# A nanobody against a DUF4365 domain-containing protein from Pseudomonadota

Target: MKHLNDFPKRDRNHRIERLAISAFEHFLSDSNDFFIQSKDINDYGVDYQLEITTNGQATNIRLFVQLKGTEQELNNDGSVSISVNRANLNYLLMHPYSFYVCFHAPSDTLKITFADSVIRSYEQSEKNGLSKKL

Starting nanobody, numbered sequentially: QVQLQESGGGLVQAGGSLRLSCAASGTFFLTNSMGWYRQAPGKEREFVATISIIGKTNYADSVKGRFTISRDNAKNTVYLQMNSLKPEDTAVYYCAVRVYEGGETTYWGQGTQVTVSS

Predicted starting complex, target first:
Amino acid sequence: MKHLNDFPKRDRNHRIERLAISAFEHFLSDSNDFFIQSKDINDYGVDYQLEITTNGQATNIRLFVQLKGTEQELNNDGSVSISVNRANLNYLLMHPYSFYVCFHAPSDTLKITFADSVIRSYEQSEKNGLSKKL
Amino acid sequence: QVQLQESGGGLVQAGGSLRLSCAASGTFFLTNSMGWYRQAPGKEREFVATISIIGKTNYADSVKGRFTISRDNAKNTVYLQMNSLKPEDTAVYYCAVRVYEGGETTYWGQGTQVTVSS
Repeated sequence: MKHLNDFPKRDRNHRIERLAISAFEHFLSDSNDFFIQSKDINDYGVDYQLEITTNGQATNIRLFVQLKGTEQELNNDGSVSISVNRANLNYLLMHPYSFYVCFHAPSDTLKITFADSVIRSYEQSEKNGLSKKL
Repeated sequence: QVQLQESGGGLVQAGGSLRLSCAASGTFFLTNSMGWYRQAPGKEREFVATISIIGKTNYADSVKGRFTISRDNAKNTVYLQMNSLKPEDTAVYYCAVRVYEGGETTYWGQGTQVTVSS
């Protein structure tokens, strides 16, 4: 006899990921500054390749975005911490405008740090590991 | 919740310059646009300038060529350099920041008075 409560459940991580995607793509749609060229560039851990647009026209200027989502408590200063993989960071640094975005689910907010800001912080605080506050 | 701290307003003679600043909260929200609006007595609040996260700017025709907007993404701060000021620029200047927080949300500063004497 089948259990009535044996239905498939979504993982909470999959739900947070979908909410993060929805929030970020809403931001992109509203901004008119970006066009999504590709998604899920998995070989390098990159979630988006964007093209910058100006006055509705393509510029062929590209950048990479890594999107993260979390339910963790905010740090005392209101920031959220993300783990940064050095190989992924090196790949994002191939484009000067590349950035990390974190969706903070409890507050329904998007937070950002640019890849060049991450590399500067990493070099100055290497003893503290690969964590970056946003 | 984003908090906005404005500074740089004051009294200046016509032809003079002022630089307004607005710092948005201590955390780095993904901001769609930051900008300035103004409201003169008895008039509706009007657009002055905006700047996007990638540095794309838009200006009201009345200030183009005289005002320059810029932003420092690392500090989450927007600036308005106002040159060649005219008496008709007299207004309360409001900082505005558009962020993603449960959808699109706009936060407004308290305003800073700019008075241009003739």

All structures and outcomes here were computed, with each effect judged by comparing predicted interfaces rather than by measurement.

## CDR1 and the neighboring loops

The first variant paired Asn32→Leu with Lys56→Ser in the nanobody. Asn32 lay against target Phe27 and Ser31 and hydrogen-bonded to Asp30, while Lys56 grazed target Asp33, Thr54 and Asn55. It scored far below the starting design. No reliable binding mode emerged, leaving the cause unclear.

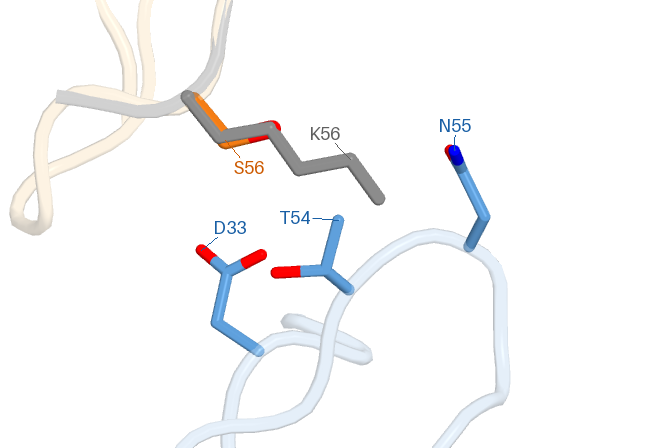
Lys56→Ser overlaid on the earlier pose near target Asp33, Thr54 and Asn55, with the old side chain gray, the new one orange and target residues blue. Each close-up shows one of several predicted models, with close polar atoms joined by dashes; the description keeps to bonds found in a majority of the models.

Asn32→Met came with Phe28→Leu, at a residue whose backbone bonded to that of target Ile112. The pair was computed to be unfavorable. Leu28 kept the bond, but Met32 held only target Phe27, and binder Leu30 lost target Val101. Thinner contact may explain the decline.

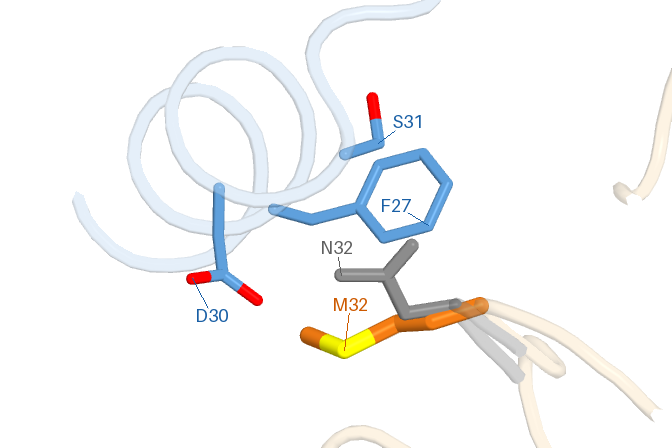
Asn32→Met beside target Phe27, Asp30 and Ser31.

In CDR3, Tyr100→Asp and Glu101→Arg replaced a ring resting on target Ala23, His26 and Leu110 and a glutamate touching target Thr109. This variant was expected to be a much weaker binder and had no dependable pose. A carboxylate would plausibly suit the ring's partly nonpolar site poorly.

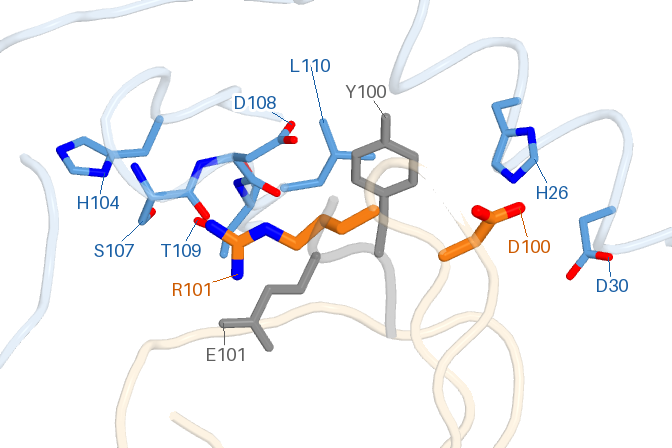
Tyr100→Asp and Glu101→Arg overlaid on the earlier pose near target His26, Thr109 and Leu110.

Glu101→Ser accompanied Ile54→Val, which trimmed a CDR2 residue lying on target Phe34 and Ile52. The variant scored above the start and became the working design. Val54 kept both partners, and Ser101 only brushed target Asp108 and Thr109. Removing an acid near Asp108 may have helped, though the contacts offered no clear explanation.

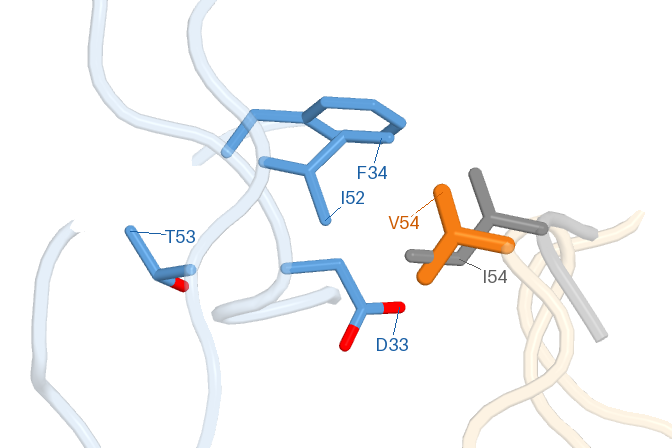
Ile54→Val beside target Phe34 and Ile52.

Leu30→Lys and Glu104→Tyr followed. Leu30 nestled among target Phe24, Phe27, Val101, Leu110 and Ile112, bonding backbone to backbone with Leu110; Glu104 lay against target His26 and the like-charged Asp30. The combination was computed to be highly unfavorable, with no trustworthy pose. Burying lysine's charge in that hydrophobic pocket was the likelier problem.

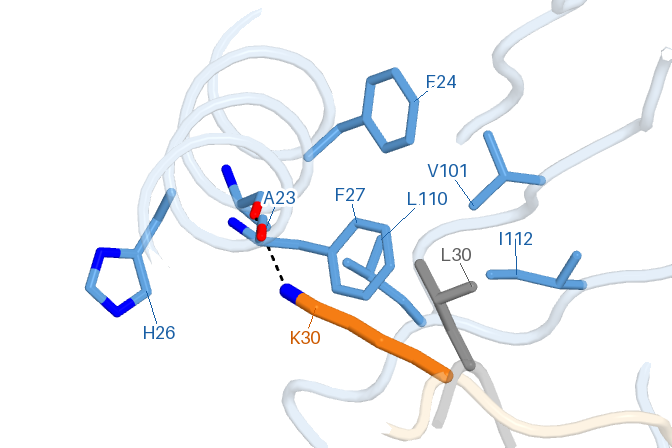
Leu30→Lys among target Phe24, Phe27, Val101, Leu110 and Ile112.

Asn32→Phe replaced the hydrogen-bond partner of target Asp30, while Ile53→Leu altered a residue touching target Phe34. Expected to be a stronger binder, this variant became the working design, retaining Val54 and Ser101. Phe32 covered target Phe27, Asp30 and Ser31, and Leu53 reached target Phe34, Ile112 and Phe114. Binder Thr27 gained a hydrogen bond to the backbone of target Leu134, while binder Arg98 lost its salt bridge to Asp30 and Glu104 lost contact with it. Broader hydrophobic packing probably outweighed those losses, though the credit could not be divided.

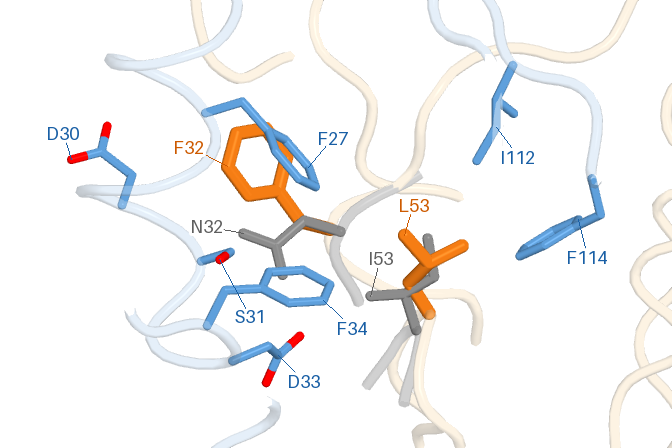
Asn32→Phe and Ile53→Leu against target Phe27, Asp30, Ser31, Phe34, Ile112 and Phe114.

## Along the target's Asp108–Ile112 strand

Gly102→Arg and Glu104→Lys added positive charge to CDR3. Gly102 shared a backbone hydrogen bond with target Asp108, whereas Glu104 no longer had a steady partner. The variant scored far below the working design and could not be placed with confidence. The loop may need glycine's small size or flexibility there.

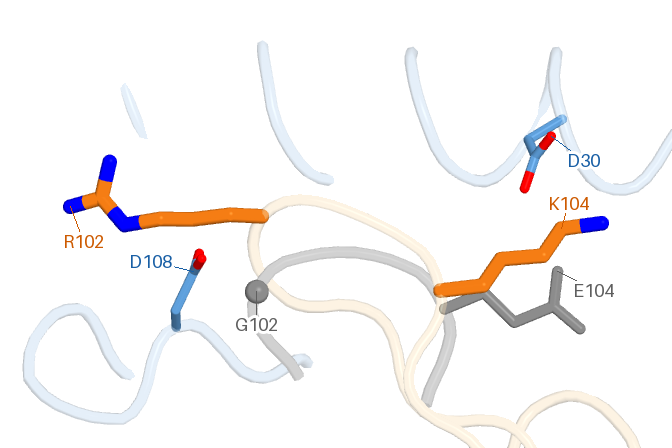
Gly102→Arg and Glu104→Lys near target Asp30 and Asp108.

Gly102→Arg was also paired with Lys56→Ile. In the working design, Lys56 formed a salt bridge with target Asp33 and hydrogen bonds to the backbone of target Asn32 and Thr53. The result was computed to be strongly unfavorable, again without a credible pose. Isoleucine cannot supply those bonds, but Arg102, common to both variants, was equally suspect.

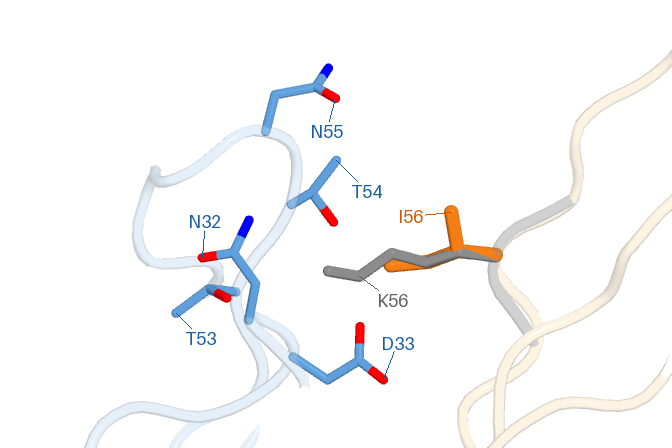
Lys56→Ile overlaid on the earlier pose near target Asn32, Asp33 and Thr53.

Thr27→Ser and Tyr100→Ser shrank two well-connected residues. Thr27 touched target Gly78 and Ser79 and hydrogen-bonded to Lys111 and the backbone of Gly78 and Leu134. Tyr100 now spanned target Ala23, His26, Asp108, Thr109 and Leu110, with a backbone bond to Leu110. A much weaker binder was expected, and no firm pose was found. Since serine preserves threonine's hydroxyl, losing the ring seemed the greater cost.

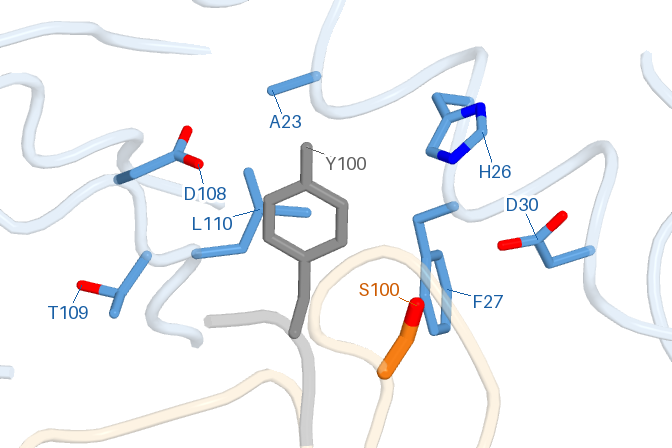
Tyr100→Ser beside target Ala23, His26, Asp108, Thr109 and Leu110.

Thr27→Lys and Tyr100→Val changed the same two sets of contacts. This pair scored far below the working design, its placement uncertain. Valine probably could not span the tyrosine's site, and Lys27 may have been repelled by target Lys111.

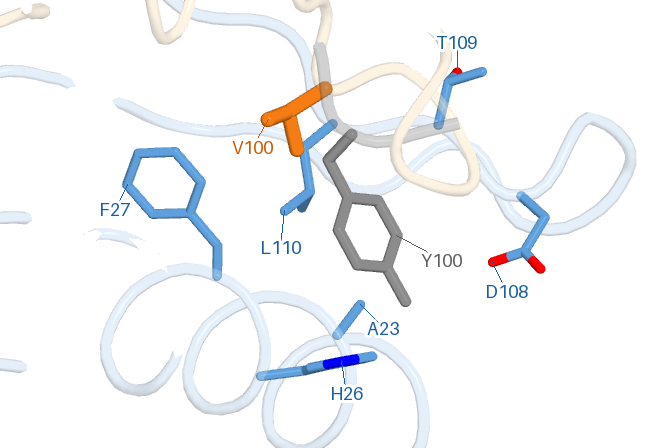
Tyr100→Val overlaid on the earlier pose near target Ala23, His26 and Leu110.

## CDR2 and the patch around target Phe27 and Phe34

Ser52→Phe enlarged a residue that skimmed target Asp33, and Leu53→Pro replaced the leucine on target Phe34, Ile112 and Phe114. Together they were computed to be very unfavorable. The nanobody shifted, putting Phe52 on target Asp33, Phe34 and Ile52, and Pro53 on target Phe99 and Phe114. Despite other new packing, binder Phe28 lost its backbone bond to target Ile112, and Thr27 its bond to target Leu134. Reshaping CDR2 apparently pulled CDR1 out of position.

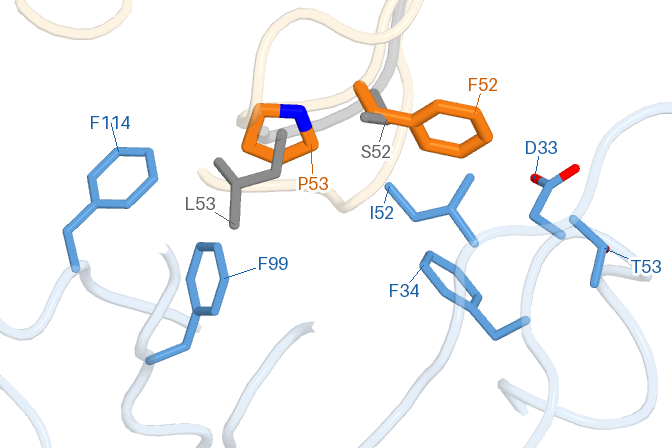
Leu53→Pro and Ser52→Phe near target Asp33, Phe34, Ile52, Phe99 and Phe114, with the old binder overlaid on the new pose.

Phe32→Asn took the ring off target Phe27, Asp30 and Ser31, while Ser101→Asp changed a residue at the edge of target Ser107, Asp108 and Thr109. The variant scored far below the working design. Binder Asn32 and Arg98 regained their bonds to target Asp30, but Thr27 lost target Leu134, and Asp101 remained peripheral. Those polar bonds seemed a poor exchange for the ring, although an acid near Asp108 may also have hurt.

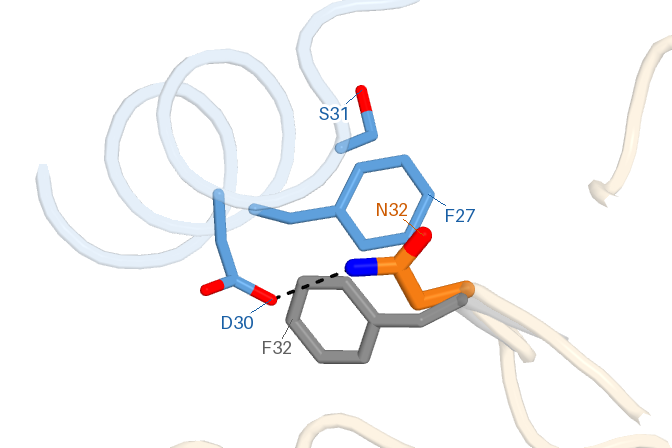
Phe32→Asn beside target Phe27, Asp30 and Ser31.

Phe32→Leu removed the ring on target Phe27, and Tyr100→Phe removed the hydroxyl from the residue beside target His26. This variant was expected to be a far weaker binder. With no convincing pose, the contacts could not explain why such conservative substitutions cost so much.

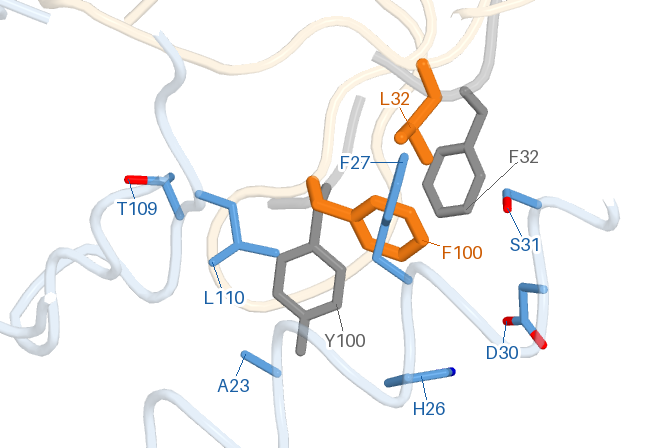
Tyr100→Phe and Phe32→Leu overlaid on the earlier pose near target His26, Phe27, Asp30 and Leu110.

## The rim of the interface

Gly26→Arg altered a residue just reaching target Asp77, and Lys56→His replaced the salt-bridge partner of target Asp33. The computed effect was strongly unfavorable. Arg26 found no steady partner, while His56 touched target Ile52 and hydrogen-bonded to Thr54. Binder Thr27 lost its bonds to target Lys111 and Leu134, and framework Asn73 left target Phe114. Histidine, shorter and mostly neutral, was probably an inadequate stand-in for lysine, though Arg26 may have disturbed CDR1.

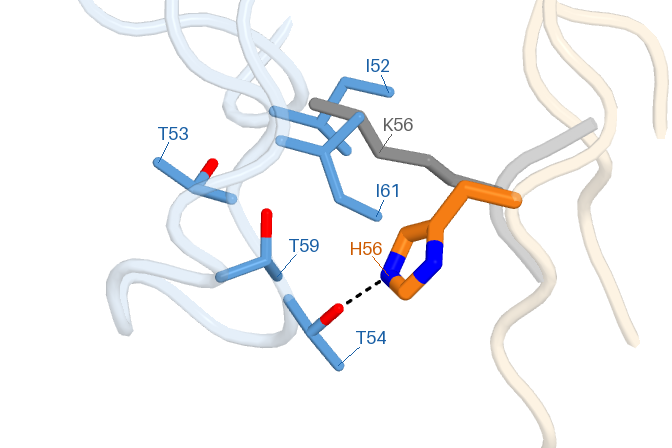
Lys56→His near target Ile52, Thr53 and Thr54, with the old binder overlaid on the new pose.

Thr27→His changed the residue hydrogen-bonded to target Gly78, Lys111 and Leu134, and Phe29→Val shortened one resting on target Thr109. The variant scored below the working design. His27 still touched target Gly78 and Ser79 but made none of those bonds, and Val29 merely brushed target Leu110, Lys111 and Ile112. Either loss could account for the drop.

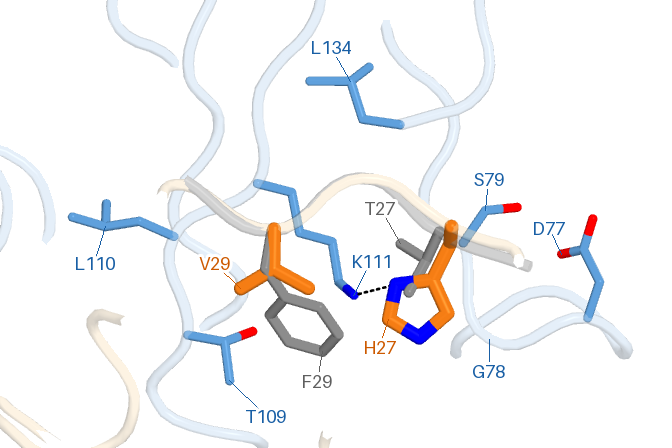
Thr27→His and Phe29→Val near target Gly78, Ser79, Thr109, Lys111 and Leu134.

Phe32→Met, at the ring covering target Phe27, Asp30 and Ser31, came with Gly103→Leu, at a residue grazing target His26. A much weaker binder was expected. Met32 lost Ser31, Leu103 made no lasting contact, and binder Tyr100 lost target Thr109, although Phe29 gained target Lys111. Methionine may have covered the patch less well, or leucine may have strained CDR3.

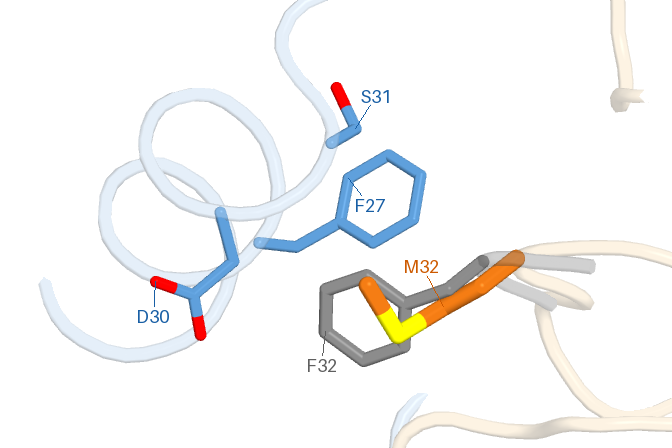
Phe32→Met beside target Phe27, Asp30 and Ser31.

## What the target wants from a binder

The best design carried Asn32→Phe, Ile53→Leu, Ile54→Val and Glu101→Ser. It scored far above the start, with a moderately confident predicted interface.

Its sequence: QVQLQESGGGLVQAGGSLRLSCAASGTFFLTFSMGWYRQAPGKEREFVATISLVGKTNYADSVKGRFTISRDNAKNTVYLQMNSLKPEDTAVYYCAVRVYSGGETTYWGQGTQVTVSS

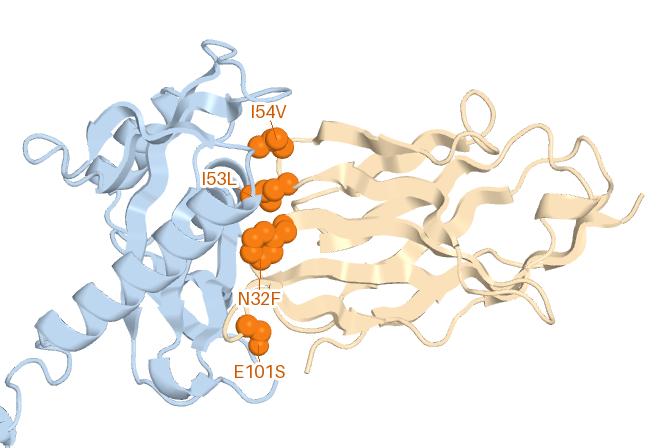
The final complex, with the target pale blue, the binder pale orange and the substituted side chains as orange spheres.

The predictions favored a hydrophobic center: binder Leu30 in the pocket by target Phe24 and Leu110, an aromatic ring at 32 over target Phe27, and aliphatic residues at 53 and 54 around target Phe34. Backbone bonds from binder 28, 30, 100 and 102 secured the target's Asp108–Ile112 strand. Around these, the favored residues were Thr27 for its hydrogen bonds, Phe29 on target Thr109, Lys56 facing target Asp33, Tyr100 beside target His26, a small neutral residue at 101 and glycine at 102.

The predictions argued against charge at binder 30, replacing Tyr100 or Phe32, arginine at 102, and a bulky 52 with proline at 53. Because every variant carried two substitutions, these individual preferences remain inferences.